The binder covered a mostly helical surface on a putative PWI domain-containing protein from Sordariomycetes, where hydrophobic side chains lay between an acidic stretch and the start of the target chain.

Target sequence: MATGVDAKLLKSTKFPPEFNQKVDMQKVNLQVMKKWIASKISDILGSEDDVVIELCFNLIEGSRHPDIKSLQIQLTGFLDKDTAPFCKDLWKLCLSAQTSPQGVPKELLEAKKLELIQEKARKTISWKPTVQQTKPVDAEKTPKDAKKSTD

The starting design, a helical minibinder of 94 residues: SLEAERTAAAIRRYKKFLIEFYAWIQWLKANFKNQEEDDIIDELAEAAFKIYKALRRLKKAHKNGEPVDDILDELERLVRKLYKIVRKMKRAMQ

Predicted structure:
């Protein structure tokens, strides 16, 4: 699977033990994972970089059982020192998601619940007025239309 | 302005190109495993990465209203070099 450069990097890189555990992407909510990926890569790079984001999407969804070690190697040139922690977090979320209802990682579900609770509390306490895509598209080179991300 | 819109269109084209090209590299890595092909795939990845770096500079210059012509010229040259390597890969795959 790996080129000469990739093979050398695979041999010389130490990976977390969880990278040896298999993930079945059919059990993972890709919409949730893609939102997390886009957000995290944007934070690392300081801007929304669709090339790197789409590369990561392709690597994670290109196989039913992705090779996270190879994915890490391939992202290293783009994310540099942040690659390993990013891939470690990514894999932990995928492992959690595949045993979770609706394929949502428990870590993200708990954080989302907390956000909703805090948001609801903030609204309740408020004293303020009571108030009530550059050619992707199939056969054309159009500007990105108002296609929404799916949640 | 027309110049700004043309640059934005170029950015979109290079972005789409790189997204598709990296998908093709992944397909090659999965399907071709001999030493010659591995070496060429490494060349493709290196060339694509140079284009990616130039595209990042283009986006920054465009956002800042800085001159872009030299970067656009560099991108054209890098794409021509990449296509030479693509032809080399296609011959190796015969």
């Amino acid at each position: 699977m790996a080129t000469g450069v990739d093979a050398k990097l695979l041999k010389s890189t130490k990976f977390p033990p969880e990278f040896n555990q298999k993930v079945d992407m059919q059990k993972v909510n890709l919409q949730v994972m893609k939102k997390w990926i886009a957000s995290k890569i944007s934070d690392i790079l300081g801007s929304e970089d669709d090339v790197v984001i789409e590369l990561c999407f392709n690597l994670i969804e290109g196989s039913r059982h992705p090779d996270i070690k190879s994915l890490q190697i391939q992202l290293t040139g783009f994310l540099d020192k942040d690659t390993a922690p990013f891939c470690k977090d990514l894999w932990k979320l995928c492992l959690s998601a595949q045993t979770s209802p609706q394929g949502v990682p428990k870590e993200l579900l708990e954080a989302k619940k907390l956000e909703l609770i805090q948001e609801k509390a903030r609204k309740t306490i408020s004293w303020k007025p009571t108030v009530q895509q550059t050619k992707p598209v199939d056969a054309e080179k159009t500007p990105k239309d108002a296609k929404k991300s799916t949640d | 302005s027309l110049e700004a819109e043309r640059t934005a269109a170029a950015i979109r084209r290079y972005k789409k190109f790189l997204i598709e090209f990296y998908a093709w590299i992944q397909w090659l890595k999965a399907n071709f495993k001999n030493q010659e092909e591995d070496d060429i795939i490494d060349e493709l990845a290196e060339a694509a990465f140079k284009i990616y770096k130039a595209l990042r500079r283009l986006k920054k210059a465009h956002k800042n209203g800085e001159p872009v012509d030299d970067i656009l010229d560099e991108l054209e040259r890098l794409v021509r070099k990449l296509y030479k390597i693509v032809r080399k890969m296609k011959r190796a795959m015969q």

All structures and outcomes here were computed, not measured, so experiments might show different effects on binding. Each trial was made on, and compared with, the best design so far, called the parent.

Trial 1 made R12L/K15H in the binder's first helix. Arg12 had no lasting target contact, while Lys15 lay against target Asp50 and Val51, forming a salt bridge with the aspartate. The variant ranked far lower. His15 touched only Val51, and Leu12 stayed free of the target. The shorter, mostly neutral histidine may have suited this acidic edge poorly, but the two edits were not separated.

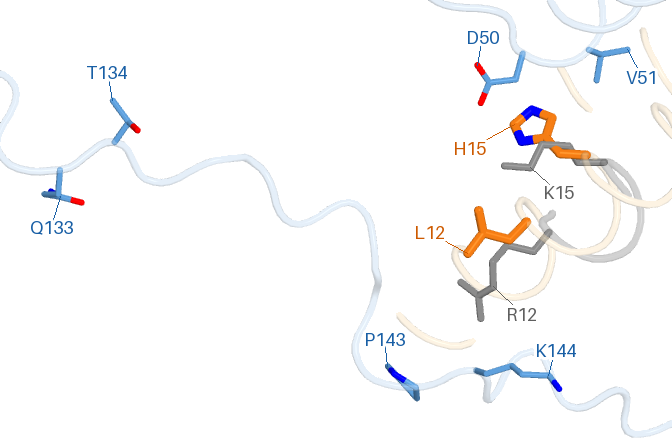
R12L/K15H, with old side chains gray, new ones orange and target residues blue, including Asp50 and Val51. In every panel, a dashed line is a polar contact in that particular model; only those that persist from model to model count as bonds in the text.

Trial 2 changed two first-helix residues that had no steady hold on the target, through A8E/R13G. The ranking hardly moved, and the parent was retained. The binder shifted, but neither new residue found a partner, which probably explained the tolerance.

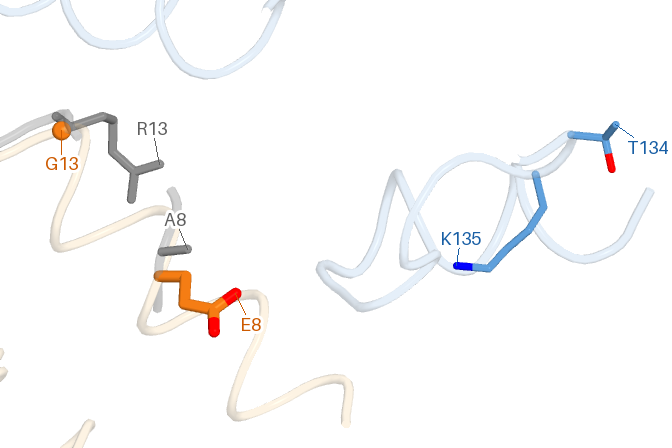
A8E/R13G, with target Thr134 and Lys135.

In trial 3, Y22I replaced a first-helix tyrosine resting on target Val51 and Phe78. This edit was expected to hurt severely. Ile22 met target Leu55 in place of both former partners, suggesting that a short, branched side chain could not span the patch the ring had covered.

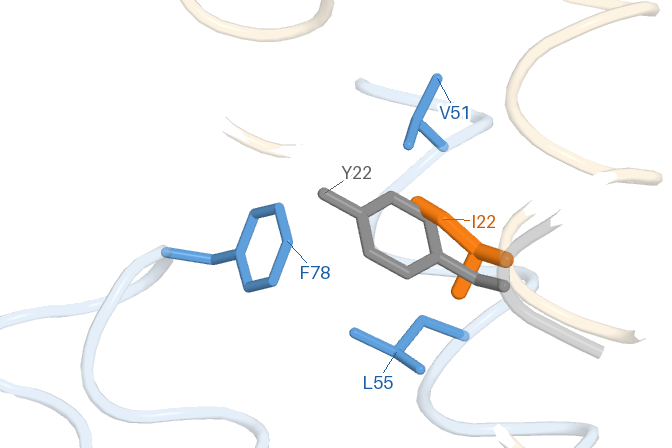
Y22I among target Val51, Leu55 and Phe78.

Trial 4 tested Y83N in the third helix, where the tyrosine made no persistent target contact. It ranked higher and became the parent. Asn83 was also away from the interface, and although the binder moved on the target, the contacts did not explain the gain.

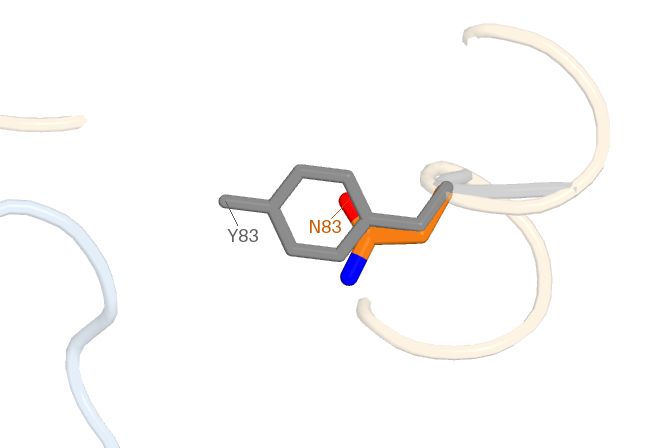
Y83N, with the old binder overlaid on the new pose and no target residue near enough to draw.

Trial 5 introduced F49L/D73E. Phe49, in the second helix, sat against target Gly77 and Phe78, and Asp73, in the third, formed a salt bridge with target Lys147. Predicted affinity was essentially unchanged, and neither edit was kept. Leu49 held the same partners, perhaps being hydrophobic enough for the job, while Glu73 lost the bridge. In the shifted pose, binder Gln26 left target Leu59 and binder Arg56 engaged target Leu45 and Asp49, so gains and losses may have balanced.

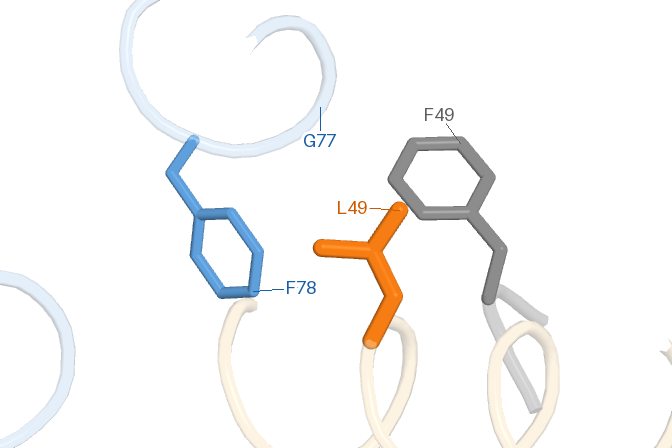
F49L beside target Gly77 and Phe78.

Trial 6, D42I, removed a second-helix aspartate that lay against target Thr3 and Val5, hydrogen bonding to the threonine and to the valine's backbone. The edit was expected to reduce affinity. Ile42 kept only nonpolar contact with Val5, and as the binder moved, its Lys29 lost a hydrogen bond to target Gln74. This helix start on the target likely needed an acceptor for its exposed backbone amides, which isoleucine could not supply.

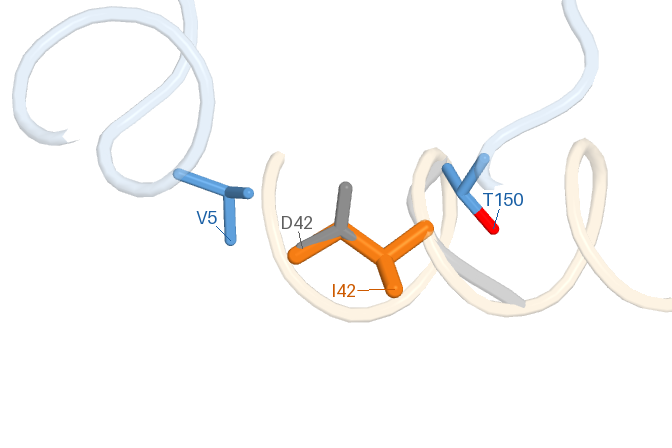
D42I with target Val5 and Thr150, the old binder overlaid on the new pose.

Trial 7 made Q26L in the first helix, where the glutamine touched target Leu59 and hydrogen bonded to target Gln74. The change was expected to enhance affinity and was carried forward with Y83N. Leu26 gave up the hydrogen bond but, in an adjusted pose, nestled against target Leu55 and Leu59. Burying these nonpolar surfaces together plausibly outweighed a polar bond for which water also competed.

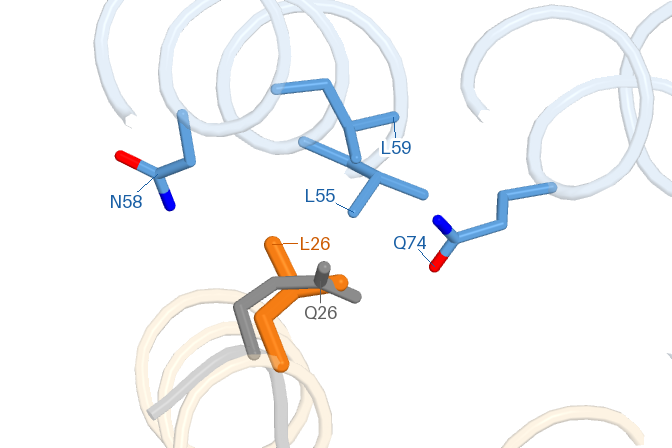
Q26L with target Leu55, Asn58, Leu59 and Gln74.

In trial 8, Y22F took the hydroxyl off the binder ring that covered target Val51 and Phe78. The variant ranked about level with the parent and was not adopted. Phe22 preserved both contacts despite a change of pose. Read alongside Y22I, this pointed to the aromatic ring as the useful part of the tyrosine.

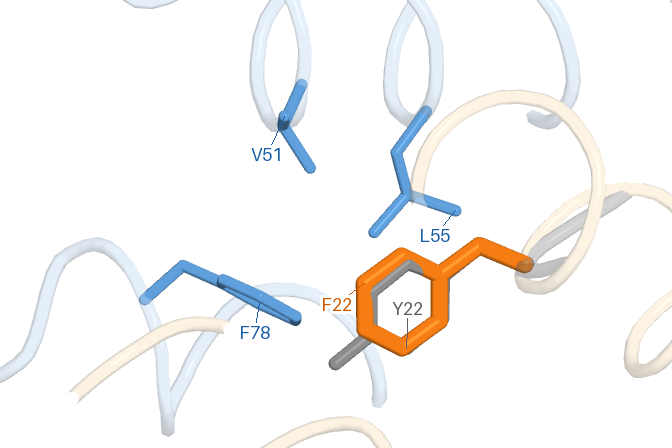
Y22F among target Val51, Leu55 and Phe78.

Trial 9 tested K29S. This first-helix lysine leaned on Thr3 of the target, formed a salt bridge with its Asp6 and hydrogen bonded to its Gln74. The serine variant ranked lower. Ser29 only grazed target Met1, and binder Ile41 and Asp42 lost their packing against target Thr3 and Val5, respectively. New contacts from binder Ile25 and Ala45 to Met1 apparently could not replace the lysine's interactions.

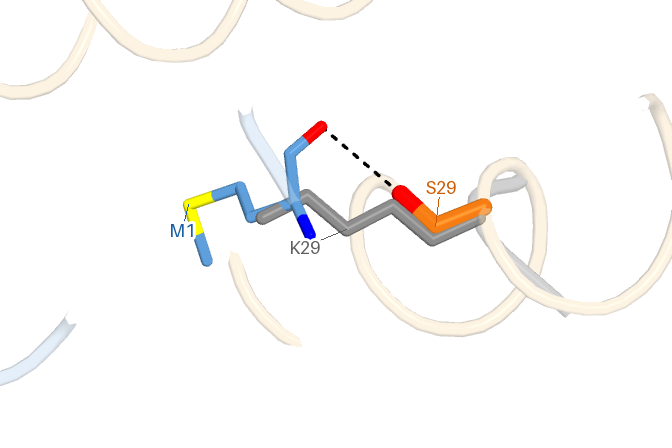
K29S with target Met1, the old binder overlaid on the new pose.

Trial 10 replaced the same lysine, the partner of target Thr3, Asp6 and Gln74, through K29I. This too was expected to hurt. Ile29 retained Thr3 but neither polar link, and the shifted binder lost packing from its Asp38, Ile41 and Asp42. With serine and isoleucine both falling short, the position seemed to need lysine's reach and charged tip.

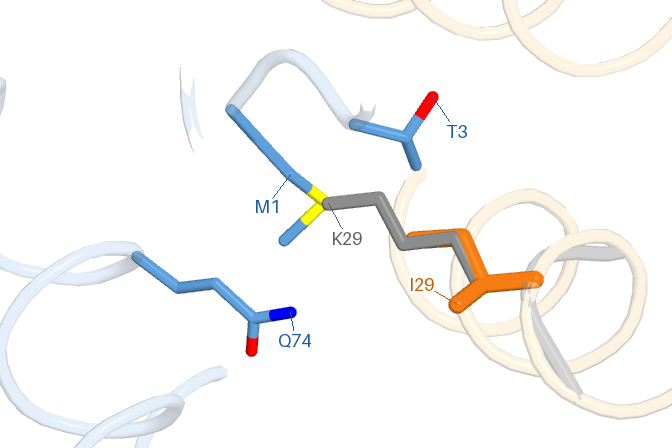
K29I with target Met1, Thr3 and Gln74, the old binder overlaid on the new pose.

Trial 11 made K15R, at a lysine that in this parent touched target Asp50 and formed a salt bridge with it. No clear change in rank followed, so the parent stood. Arg15 lay against Asp50 without the bridge. The binder moved, bringing its Phe17 to target Pro143 and its Arg56 to the backbone of target Leu45. One long, charged side chain appeared able to stand in for another.

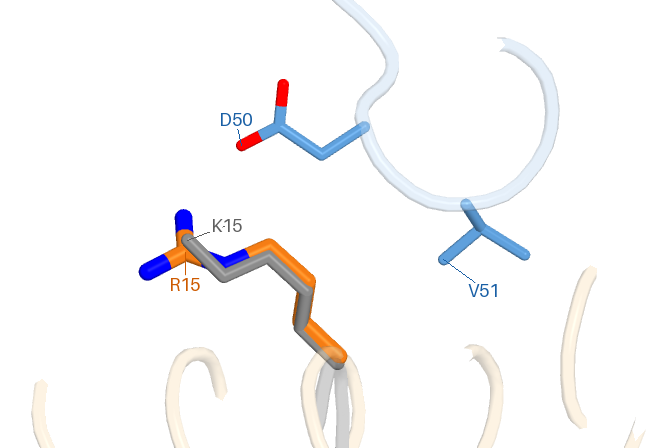
K15R with target Asp50 and Val51, the old binder overlaid on the new pose.

Trial 12, K15E, reversed the charge of the lysine paired with target Asp50. It ranked about the same as the parent and was set aside. In a shifted pose, Glu15 touched target Val51 and sat close to the like-charged Asp50. The salt bridge therefore seemed dispensable, perhaps because water screened the charges.

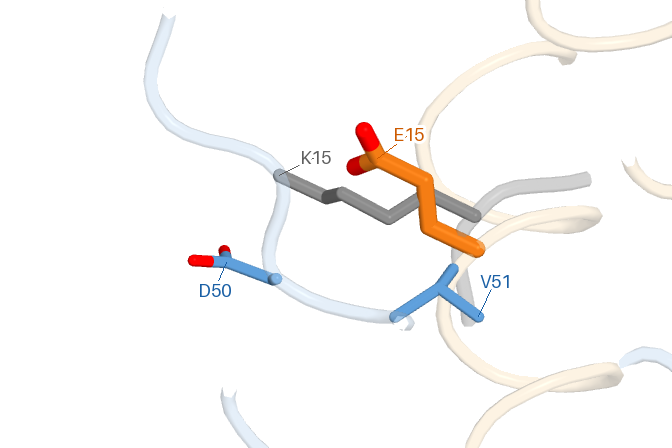
K15E beside target Asp50 and Val51.

In trial 13, K15L put a nonpolar side chain in place of that same partner of target Asp50. The result ranked lower. Leu15 still touched the aspartate, with no salt bridge. Because arginine and glutamate had also lacked the bridge, the likelier cost was crowding a carboxylate with a hydrophobic group.

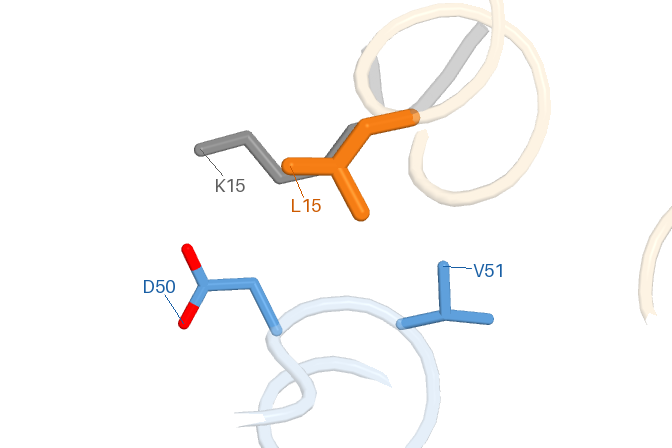
K15L beside target Asp50 and Val51.

Trial 14 introduced E5R/D38S. Binder Glu5, in the first helix, had no stable target contact, and Asp38, in the second, rested on target Thr3. Together the edits were expected to help, and both entered the parent. Arg5 remained unengaged, while Ser38 hydrogen bonded to the backbone of target Gly4. Binder Phe32 settled onto target Met1, Ala2 and Thr3 as binder Lys29 let go of Thr3. A small, neutral serine may have fitted the target's N-terminus better, though neither edit was tested alone.

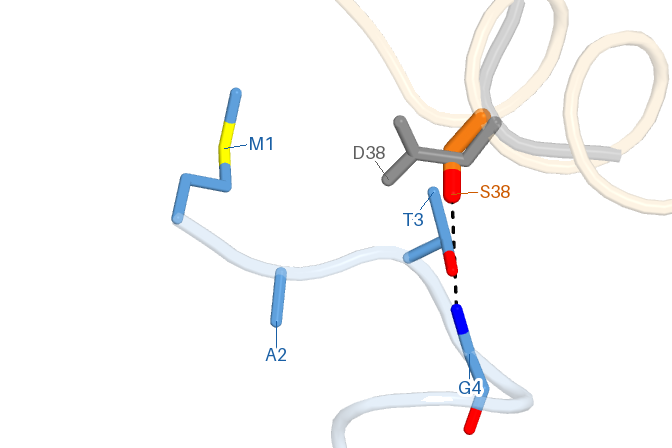
D38S with target Met1, Ala2, Thr3 and Gly4.

Trial 15 tested F32Q in the binder loop between the first two helices, where the ring covered target Met1, Ala2 and Thr3. Little change in affinity was predicted, and the parent was kept. Gln32 touched Met1 and hydrogen bonded to its backbone, while the altered pose returned binder Lys29 to Thr3. These contacts may have made up for the missing ring.

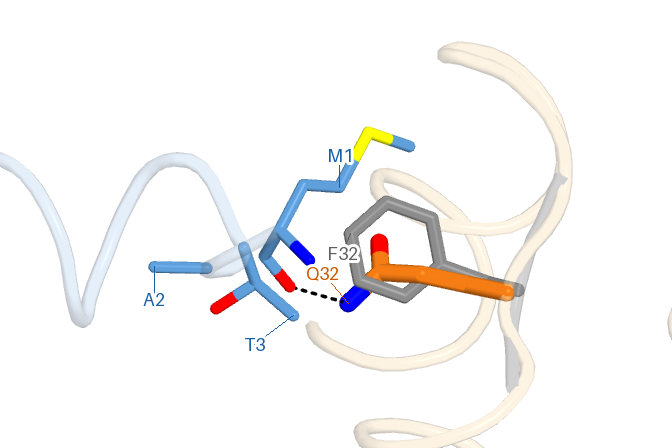
F32Q with target Met1, Ala2 and Thr3.

Trial 16, F32I, replaced the same ring over the target's first three residues. Again the ranking held roughly steady, and the edit was not kept. Ile32 reached only target Met1, but the repositioned binder brought its Phe17 to target Thr142 and its Trp24 and Trp27 to target Pro136. The ring's broad coverage thus appeared optional.

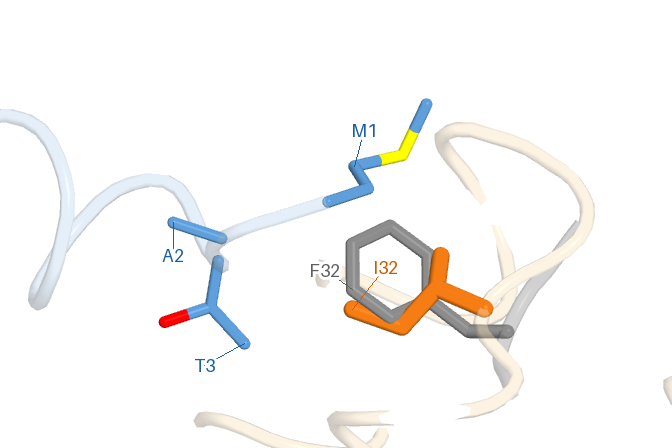
F32I with target Met1, Ala2 and Thr3, the old binder overlaid on the new pose.

The best design overall came from trial 14 and carried E5R/Q26L/D38S/Y83N. It ranked far higher than the start, and its interface was predicted with confidence.

Final sequence: SLEARRTAAAIRRYKKFLIEFYAWILWLKANFKNQEESDIIDELAEAAFKIYKALRRLKKAHKNGEPVDDILDELERLVRKLNKIVRKMKRAMQ

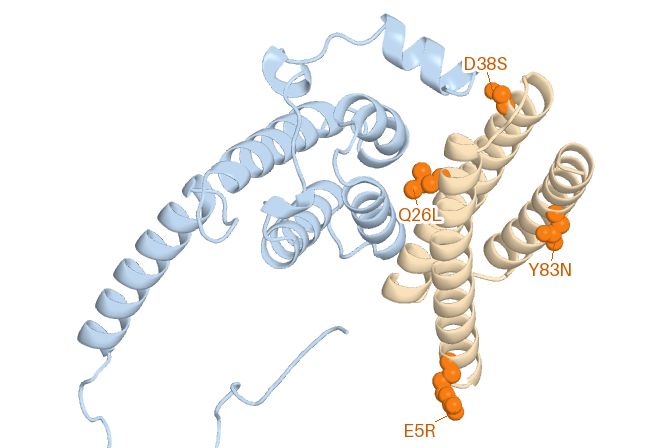
The whole final complex, with the target pale blue, the binder pale orange and side chains that differ from the start as orange spheres.

Against this target, the predictions favored a hydrophobic center with polar edges. At the center they preferred an aromatic ring at binder position 22, over target Val51 and Phe78, and leucine at 26, against target Leu55 and Leu59. Position 49 accepted phenylalanine or, in a paired edit, leucine. Binder Leu18, Ile19, Ile41, Tyr52 and Arg56 also lined the final interface but were never varied.

Near the target's N-terminus, the predictions favored binder Lys29 for reaching target Asp6 and Gln74, and binder Asp42 for bonding to target Thr3 and the nearby backbone. The binder's Ser38 was favored together with Arg5, and its Asn83 for no reason visible in the contacts. Loop position 32 tolerated phenylalanine, glutamine or isoleucine, and position 15 took a long charged side chain of either sign. The choices to avoid were isoleucine at 22 or 42, serine or isoleucine at 29, leucine at 15, and the R12L/K15H pair.